The target is an HMA domain-containing protein from Verrucomicrobiota: MIEIEIYAAGVRNLEKILELDHELEAVPGLRYKVDSNHDIVYLDFDEPTLRIQEIRSIFRKIGLDPRVVGAVPDELNPKSKTQPLHLPS

The starting binder is a nanobody: QVQLVESGGALVQPGGSLRLSCAASGFTFSNSITRWYRQAPGKEREWVAAILSIGGYTLYEDSVKGRFTISRDDARNTVYLQMNSLKPEDTAVYYCAAYEFESPTGITLTSELLHWGQGTQVTVSS

Predicted complex (target, then binder):
């Protein structure tokens, strides 16, 4: 089980919640919760099906600026020994 | 126990219209996200449209935007998909899927909590 917290100003907006739901609906084994009081999204994965760059891209696609709260779990941030991966925008 | 039942699928000519219904028992759409999916033979199931009960916000896949309208009737506990200007590529089995959310502090969402209907066939052919 892999857990990450993301702060994104404005994510508690109901339209953004629907947009986020659409982006995440196809991800197997993903559960998420939007904290409507603090603009925090909690993500909970059975397996590391997304990298942190892909997670950030989802939020940016719906017009939000994601900030990881605390450390990025190692399972989501495979540090390249040669070059970092680039996510499509 | 939750049941979602789709109805309204039919054979129609190109350019025609249909209204699909998704009726619920054991489940109330008032605190839900409801989605329509479709699956054509030999293809993967694809997301079509969604409605968030709170605020009535809707979202559509680009290929149906402007032609399809999702709506909700709380008195009948039913979600609709109005499909206009139908094309042969809209031919598929249409499914509704929904899950309830509730929490005073947040909205919990997961694909594993989705309730699914059995599907209704839409065929667009001359």
């Amino acid at each position: 089980m892999i857990e990450i917290e993301i702060y994104a100003a404005g994510v508690r907006n109901l339209e953004k919640i629907l947009e986020l739901d659409h982006e995440l609906e196809a991800v197997p084994g993903l559960r998420y919760k939007v904290d409507s009081n603090h603009d925090i999204v909690y993500l909970d994965f059975d397996e590391p099906t997304l990298r942190i760059q892909e997670i950030r891209s989802i939020f940016r696609k719906i017009g939000l600026d994601p900030r990881v709260v605390g450390a990025v779990p190692d399972e989501l941030n495979p540090k390249s020994k040669t070059q970092p991966l680039h996510l499509p925008s | 126990q939750v049941q979602l039942v789709e109805s309204g699928g039919a054979l129609v000519q190109p350019g025609g219209s249909l209204r699909l219904s998704c009726a619920a028992s054991g489940f109330t759409f008032s605190n839900s996200i409801t989605r329509w999916y479709r699956q054509a033979p030999g293809k993967e199931r694809e997301w079509v449209a969604a409605i968030l009960s709170i605020g009535g916000y809707t979202l559509y896949e680009d290929s149906v935007k402007g032609r399809f309208t999702i709506s909700r009737d709380d008195a009948r506990n039913t979600v609709y998909l109005q499909m206009n200007s139908l094309k042969p590529e809209d031919t598929a089995v249409y499914y509704c899927a929904a899950y309830e959310f509730e929490s005073p502090t947040g909205i919990t969402l997961t694909s594993e909590l989705l309730h699914w209907g059995q599907g209704t066939q839409v065929t667009v052919s001359s």

The site has a helical part, where target Leu14, Ile17 and Leu18 lie beside Asp21, His22 and Glu25, and a strand running from Leu30 to Asp35. The binder's CDR1, CDR2 and framework meet the helical part, while CDR3 follows the strand. Numbering is sequential along each chain, and swapped residues are always the binder's. All structures and outcomes here are computed rather than measured.

## Candidate 1

How does combining Tyr57 to Pro, Thr105 to Gly and Glu112 to Trp affect the starting binder? In CDR2, Tyr57 touches target Leu14 and Glu15. In CDR3, Thr105 pairs backbones with target Ser36, and Glu112 forms a salt bridge with target Arg31 near Asp46.

The candidate probably outperforms the start and becomes the parent sequence, on which further swaps are made. Pro57 keeps the same partners, the Gly105 backbone bonds to target Asn37, and Trp112 lies against target Arg31. Removing repulsion from target Asp46 may help, though no swap is isolated.

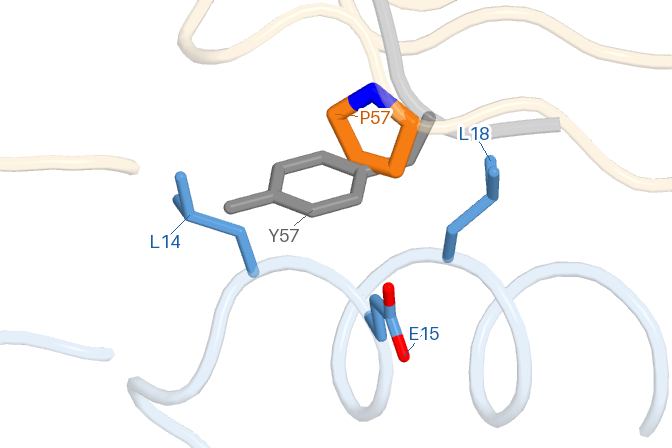
Tyr57 to Pro, with the old side chain gray, the new one orange, and target Leu14, Glu15 and Leu18 blue. Here and below, any dashes link polar atoms that lie close in one sampled model; some don't hold up in repeat predictions, and the text doesn't count them.

## Candidate 2

Does Thr110 to Gln make the binder stickier? This CDR3 threonine only grazes target Tyr32 and Lys33.

Yes, it is predicted to be stickier, and Gln110 joins the parent sequence. Binder Gln110 and Trp112 now both rest against target Lys33, suggesting that the longer side chain improves coverage of the strand.

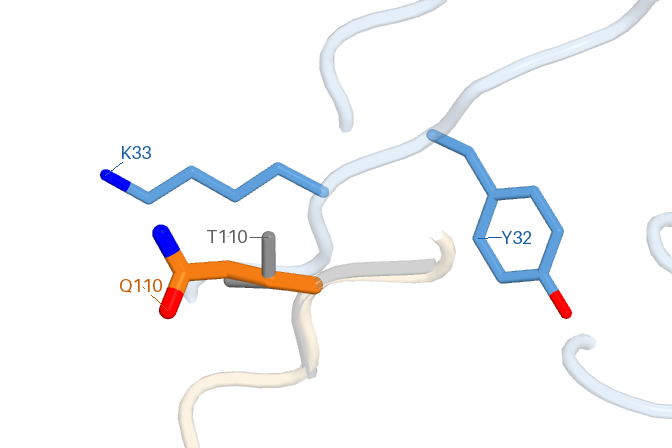
Thr110 to Gln beside target Tyr32 and Lys33.

## Candidate 3

Does Ile54 to Pro make a better binder? In CDR2, Ile54 leans on target Leu14.

No, predicted binding is about the same, and Ile54 stays. Proline hardly reaches target Leu14, but binder Leu52 gains contact with target Ile17, perhaps compensating.

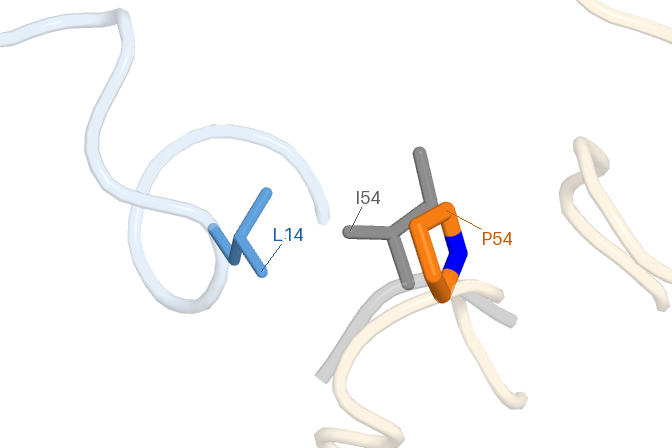
Ile54 to Pro beside target Leu14.

## Candidate 4

What follows from Ile107 to Met, Ser111 to Gly and Trp112 to Glu in CDR3? Ile107 meets target Ile17 and Ser36, Ser111 hydrogen-bonds to the backbone of target Tyr32, and Trp112 covers target Arg31 and Lys33.

The candidate probably falls far below the parent sequence and is dropped. Met107 pairs with target Val34 instead of Ser36, Gly111 loses the serine's bonds, and Glu112 sits near target Asp46. Weaker strand pairing and charge repulsion could both contribute.

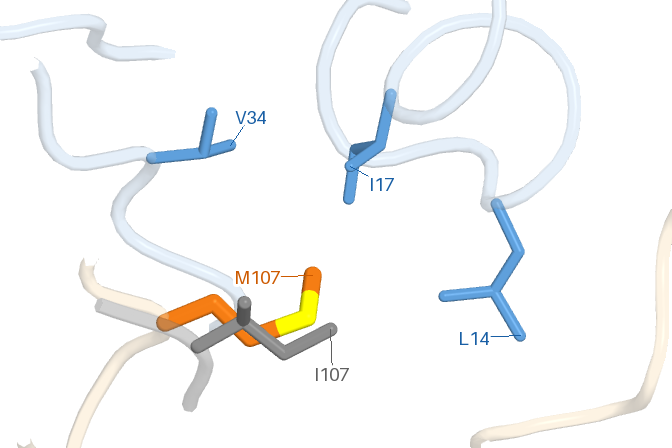
Ile107 to Met near target Leu14, Ile17 and Val34, with the old binder laid onto the new pose.

## Candidate 5

Do Ala50 to Tyr, Pro57 to Tyr and Tyr99 to His make the binder stickier? In CDR2, Ala50 brushes target Leu18 and Pro57 touches target Leu14 and Glu15. In CDR3, Tyr99 hydrogen-bonds to target Asp21.

No, it is predicted to be far less sticky, and none is kept. Positions 57 and 99 retain their partners, while Tyr50 meets target Leu18 and bonds to target His22. These contacts do not explain the loss.

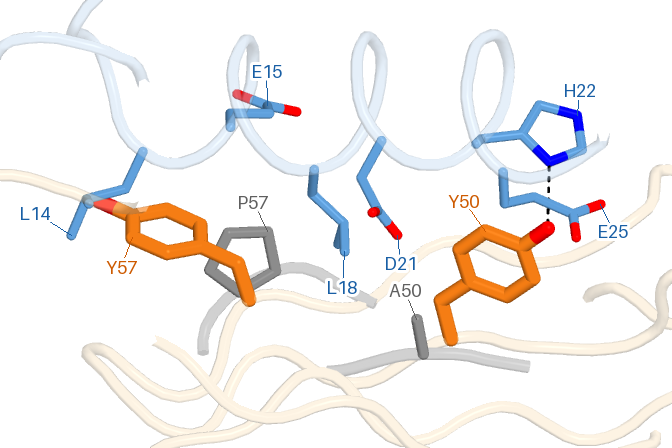
Pro57 to Tyr and Ala50 to Tyr near target Leu14, Glu15, Leu18 and His22.

## Candidate 6

Does Ser111 to Arg improve the binder? Ser111 holds the backbone of target Tyr32 through both its own backbone and its hydroxyl.

No, computed binding is far worse, so serine stays. The pose shifts, and Arg111 bonds to the backbone of target Glu25 instead. Arginine is probably too long to sit where serine secures the strand.

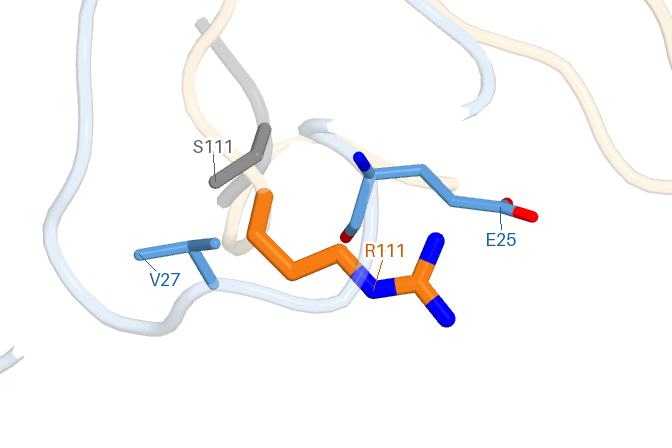
Ser111 to Arg near target Glu25 and Val27, with the old binder laid onto the new pose.

## Candidate 7

How does Thr108 to Phe compare with the parent sequence? This CDR3 threonine rests on target Lys33.

It probably underperforms and is set aside. Phe108 reaches target Asp35 as well as Lys33, but binder Arg35 and Gly106 lose their respective hydrogen bonds to target Tyr32 and Asn37. Accommodating the ring may disturb the fit elsewhere.

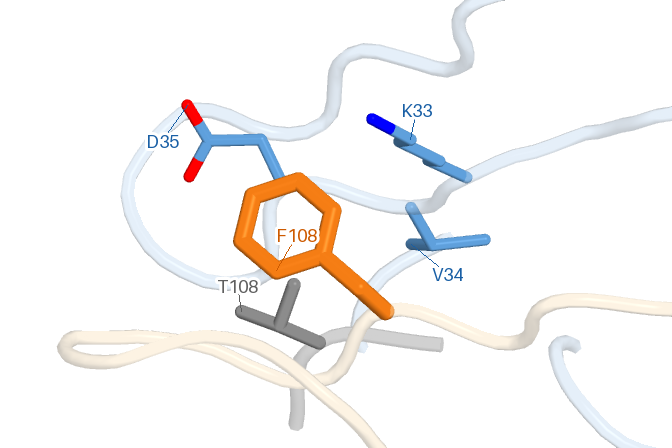
Thr108 to Phe beside target Lys33, Val34 and Asp35.

## Candidate 8

Is the binder stickier with Ile33 to Arg, Arg35 to Gln and Leu52 to Phe? In CDR1, Ile33 touches target Leu18 and Asp21, and Arg35 forms a salt bridge with that aspartate. In CDR2, Leu52 contacts target Leu14.

No, it is expected to be far less sticky and is discarded. No reliable pose emerges, so new contacts are unknown. Neutral glutamine cannot preserve the salt bridge, but any of the swaps could be responsible.

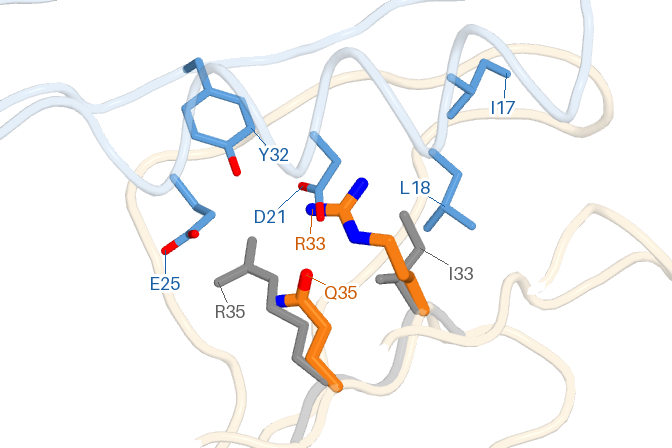
Arg35 to Gln and Ile33 to Arg near target Leu18, Asp21, Glu25 and Tyr32, with the variant laid onto the earlier pose.

## Candidate 9

Does Ile33 to Phe make a better binder? Ile33 sits against target Leu18 and Asp21.

No, the prediction is a far worse one, and isoleucine stays. Phe33 keeps those partners, while binder Ile54 loses target Leu14. The ring may be too bulky, although the contacts hardly explain so large a drop.

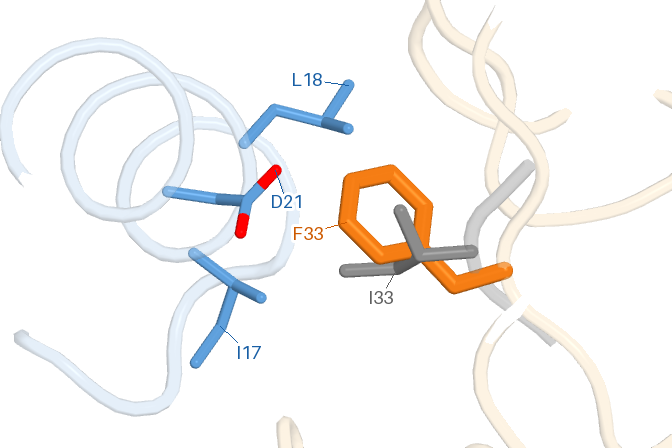
Ile33 to Phe beside target Ile17, Leu18 and Asp21.

## Candidate 10

How does the binder fare with Ala50 to Pro, Ser103 to Gly and Leu109 to His? Ala50 skims target Leu18. In CDR3, Ser103 has no lasting contact, while Leu109 touches target Ile17 and pairs backbones with target Val34.

It probably underperforms by a wide margin, leaving the parent sequence unchanged. The binder cannot be placed with confidence. Proline might distort its backbone, or polar histidine might suit leucine's greasy surroundings poorly.

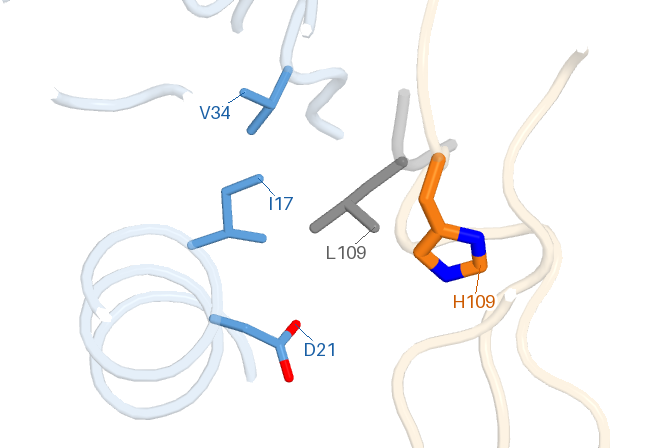
Leu109 to His near target Ile17, Asp21 and Val34.

## Candidate 11

Does Leu59 to Thr make the binder stickier? This CDR2 leucine spans target Leu18, Glu19 and His22.

No, it is modelled as far less sticky, so leucine remains. Thr59 reaches only target Leu18, and is apparently too short to cover this stretch of helix.

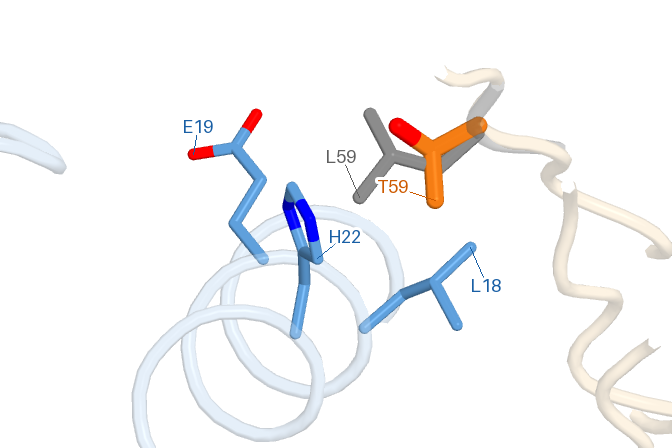
Leu59 to Thr beside target Leu18, Glu19 and His22.

## Candidate 12

Do Tyr99 to Asp, Ile107 to Met and Ser111 to Arg improve the binder? Tyr99 bonds to target Asp21, Ile107 meets target Ile17 and Ser36, and Ser111 pairs with target Tyr32.

No, predicted binding is far worse, and all are dropped. The pose moves, Asp99 has no stable partner, Met107 pairs with target Val34, and Arg111 bonds to the backbones of target Leu24, Glu25 and Leu30. Given its effect alone, Arg111 may be enough to explain the loss.

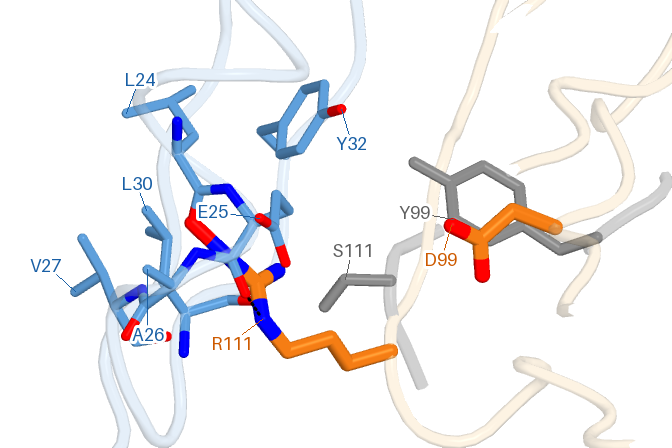
Ser111 to Arg and Tyr99 to Asp near target Leu24, Glu25, Leu30 and Tyr32, with the old binder laid onto the new pose.

## Candidate 13

What is the effect of Ile51 to Val, Tyr99 to Asn and Ser103 to Arg? Ile51 in CDR2 just reaches target Leu18, Tyr99 bonds to target Asp21, and Ser103 has no regular partner.

The candidate probably trails the parent sequence badly and is not kept. None of the new residues holds the target steadily, and binder Arg35 and Leu109 lose their respective bonds to target Tyr32 and Val34. The harm may be indirect, through loop shape.

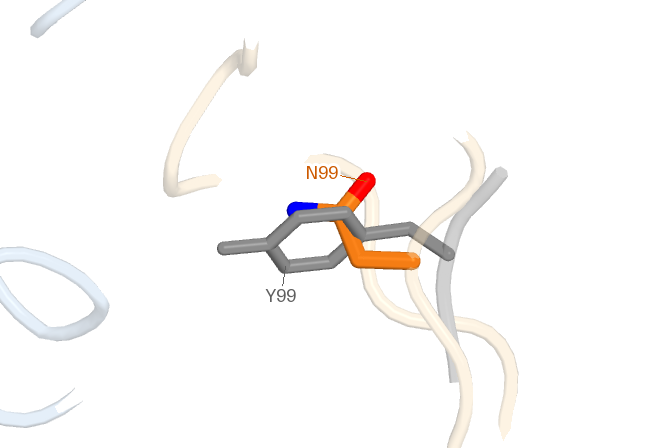
Tyr99 to Asn, with the old binder laid onto the new pose.

## Candidate 14

Is the binder stickier with Leu109 to Val? The leucine side chain nestles against target Ile17 and Val34.

No, it is predicted to be far less sticky, and leucine stays. Val109 keeps the backbone bond to target Val34 but loses the packing, which suggests that hydrophobic reach matters here.

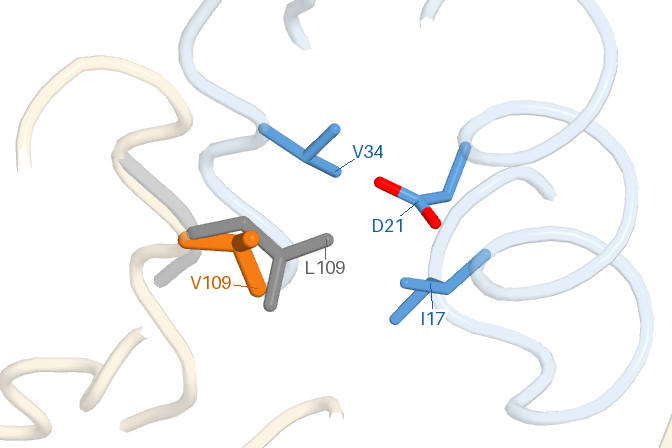
Leu109 to Val near target Ile17, Asp21 and Val34.

## Candidate 15

Does Pro104 to Val make a better binder? This CDR3 proline only brushes target Asn37.

No, the prediction is a worse one, so proline remains. Val104 makes no consistent contact, and binder Trp47 loses target Glu25. Valine's branching near the backbone may suit this loop poorly.

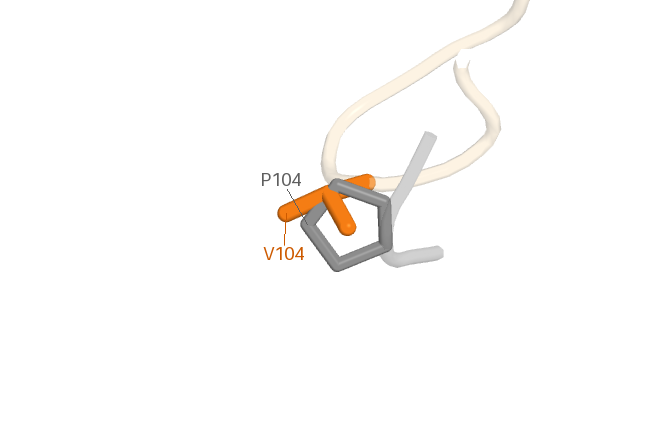
Pro104 to Val, with the old binder laid onto the new pose.

## Candidate 16

How does Pro104 to Tyr compare with the parent sequence? Again, the proline has only glancing contact with target Asn37.

It probably matches the parent sequence, which stays unchanged. The Tyr104 backbone bonds to target Asn37, perhaps offsetting lost rigidity, so proline does not appear essential.

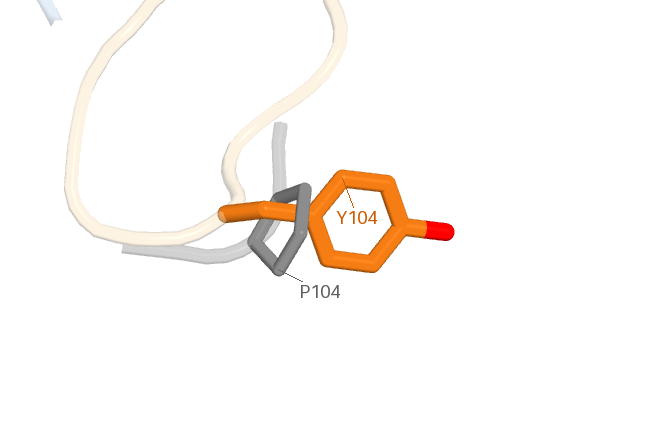
Pro104 to Tyr in the binder.

## Candidate 17

Does Tyr99 to Val make the binder stickier? Tyr99 hydrogen-bonds to target Asp21, the salt-bridge partner of binder Arg35.

Yes, it is predicted to be stickier, and Val99 is kept. Valine scarcely reaches target Asp21, while binder Leu109 gains contact with that aspartate and loses target Ile17. Binder Trp47 and Gln110 also lose packing. A smaller, nonpolar residue may let its neighbours settle, but the contacts do not clearly explain the gain.

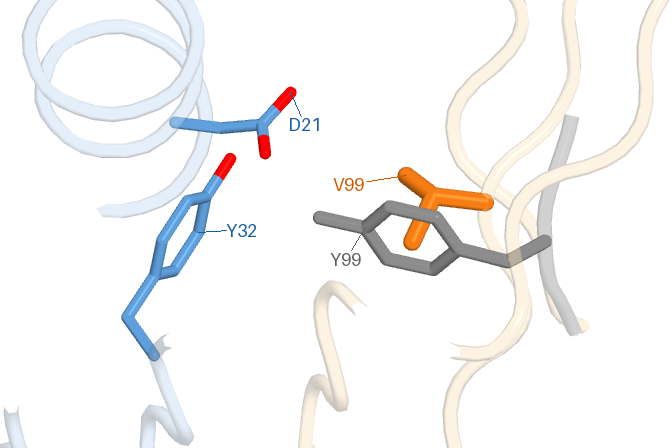
Tyr99 to Val near target Asp21 and Tyr32.

## What the predictions favor

The best design overall is candidate 17: QVQLVESGGALVQPGGSLRLSCAASGFTFSNSITRWYRQAPGKEREWVAAILSIGGPTLYEDSVKGRFTISRDDARNTVYLQMNSLKPEDTAVYYCAAVEFESPGGITLQSWLLHWGQGTQVTVSS

It carries Tyr57 to Pro, Tyr99 to Val, Thr105 to Gly, Thr110 to Gln and Glu112 to Trp. It is predicted to bind far better than the start, with a confidently modelled interface.

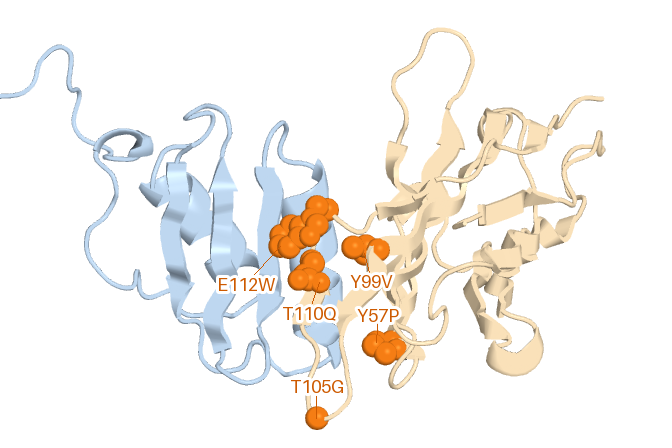
The final complex, with the target pale blue, the binder pale orange, and side chains that differ from the start as orange spheres.

Against the target's helical part, the predictions favor a hydrophobic surface of binder Ile33, Trp47, Leu52, Pro57 and Leu59, with Ile or Pro at 54. Binder Arg35 supplies a positive charge for target Asp21, and binder Tyr37 a hydrogen bond for target Glu25.

Along the target's strand and adjoining loop, they favor backbone pairing through binder Ile107, Leu109 and Ser111, with leucine's reach at 109 and a small hydroxyl side chain at 111. Nearby they favor Val99, Gln110 and, though tested only in combinations, aromatic Trp112 over target Arg31 and Lys33.

They argue against phenylalanine at binder positions 33 and 108, shorter side chains at 59 and 109, valine at 104, arginine at 111 and, less certainly, a negative charge at 112.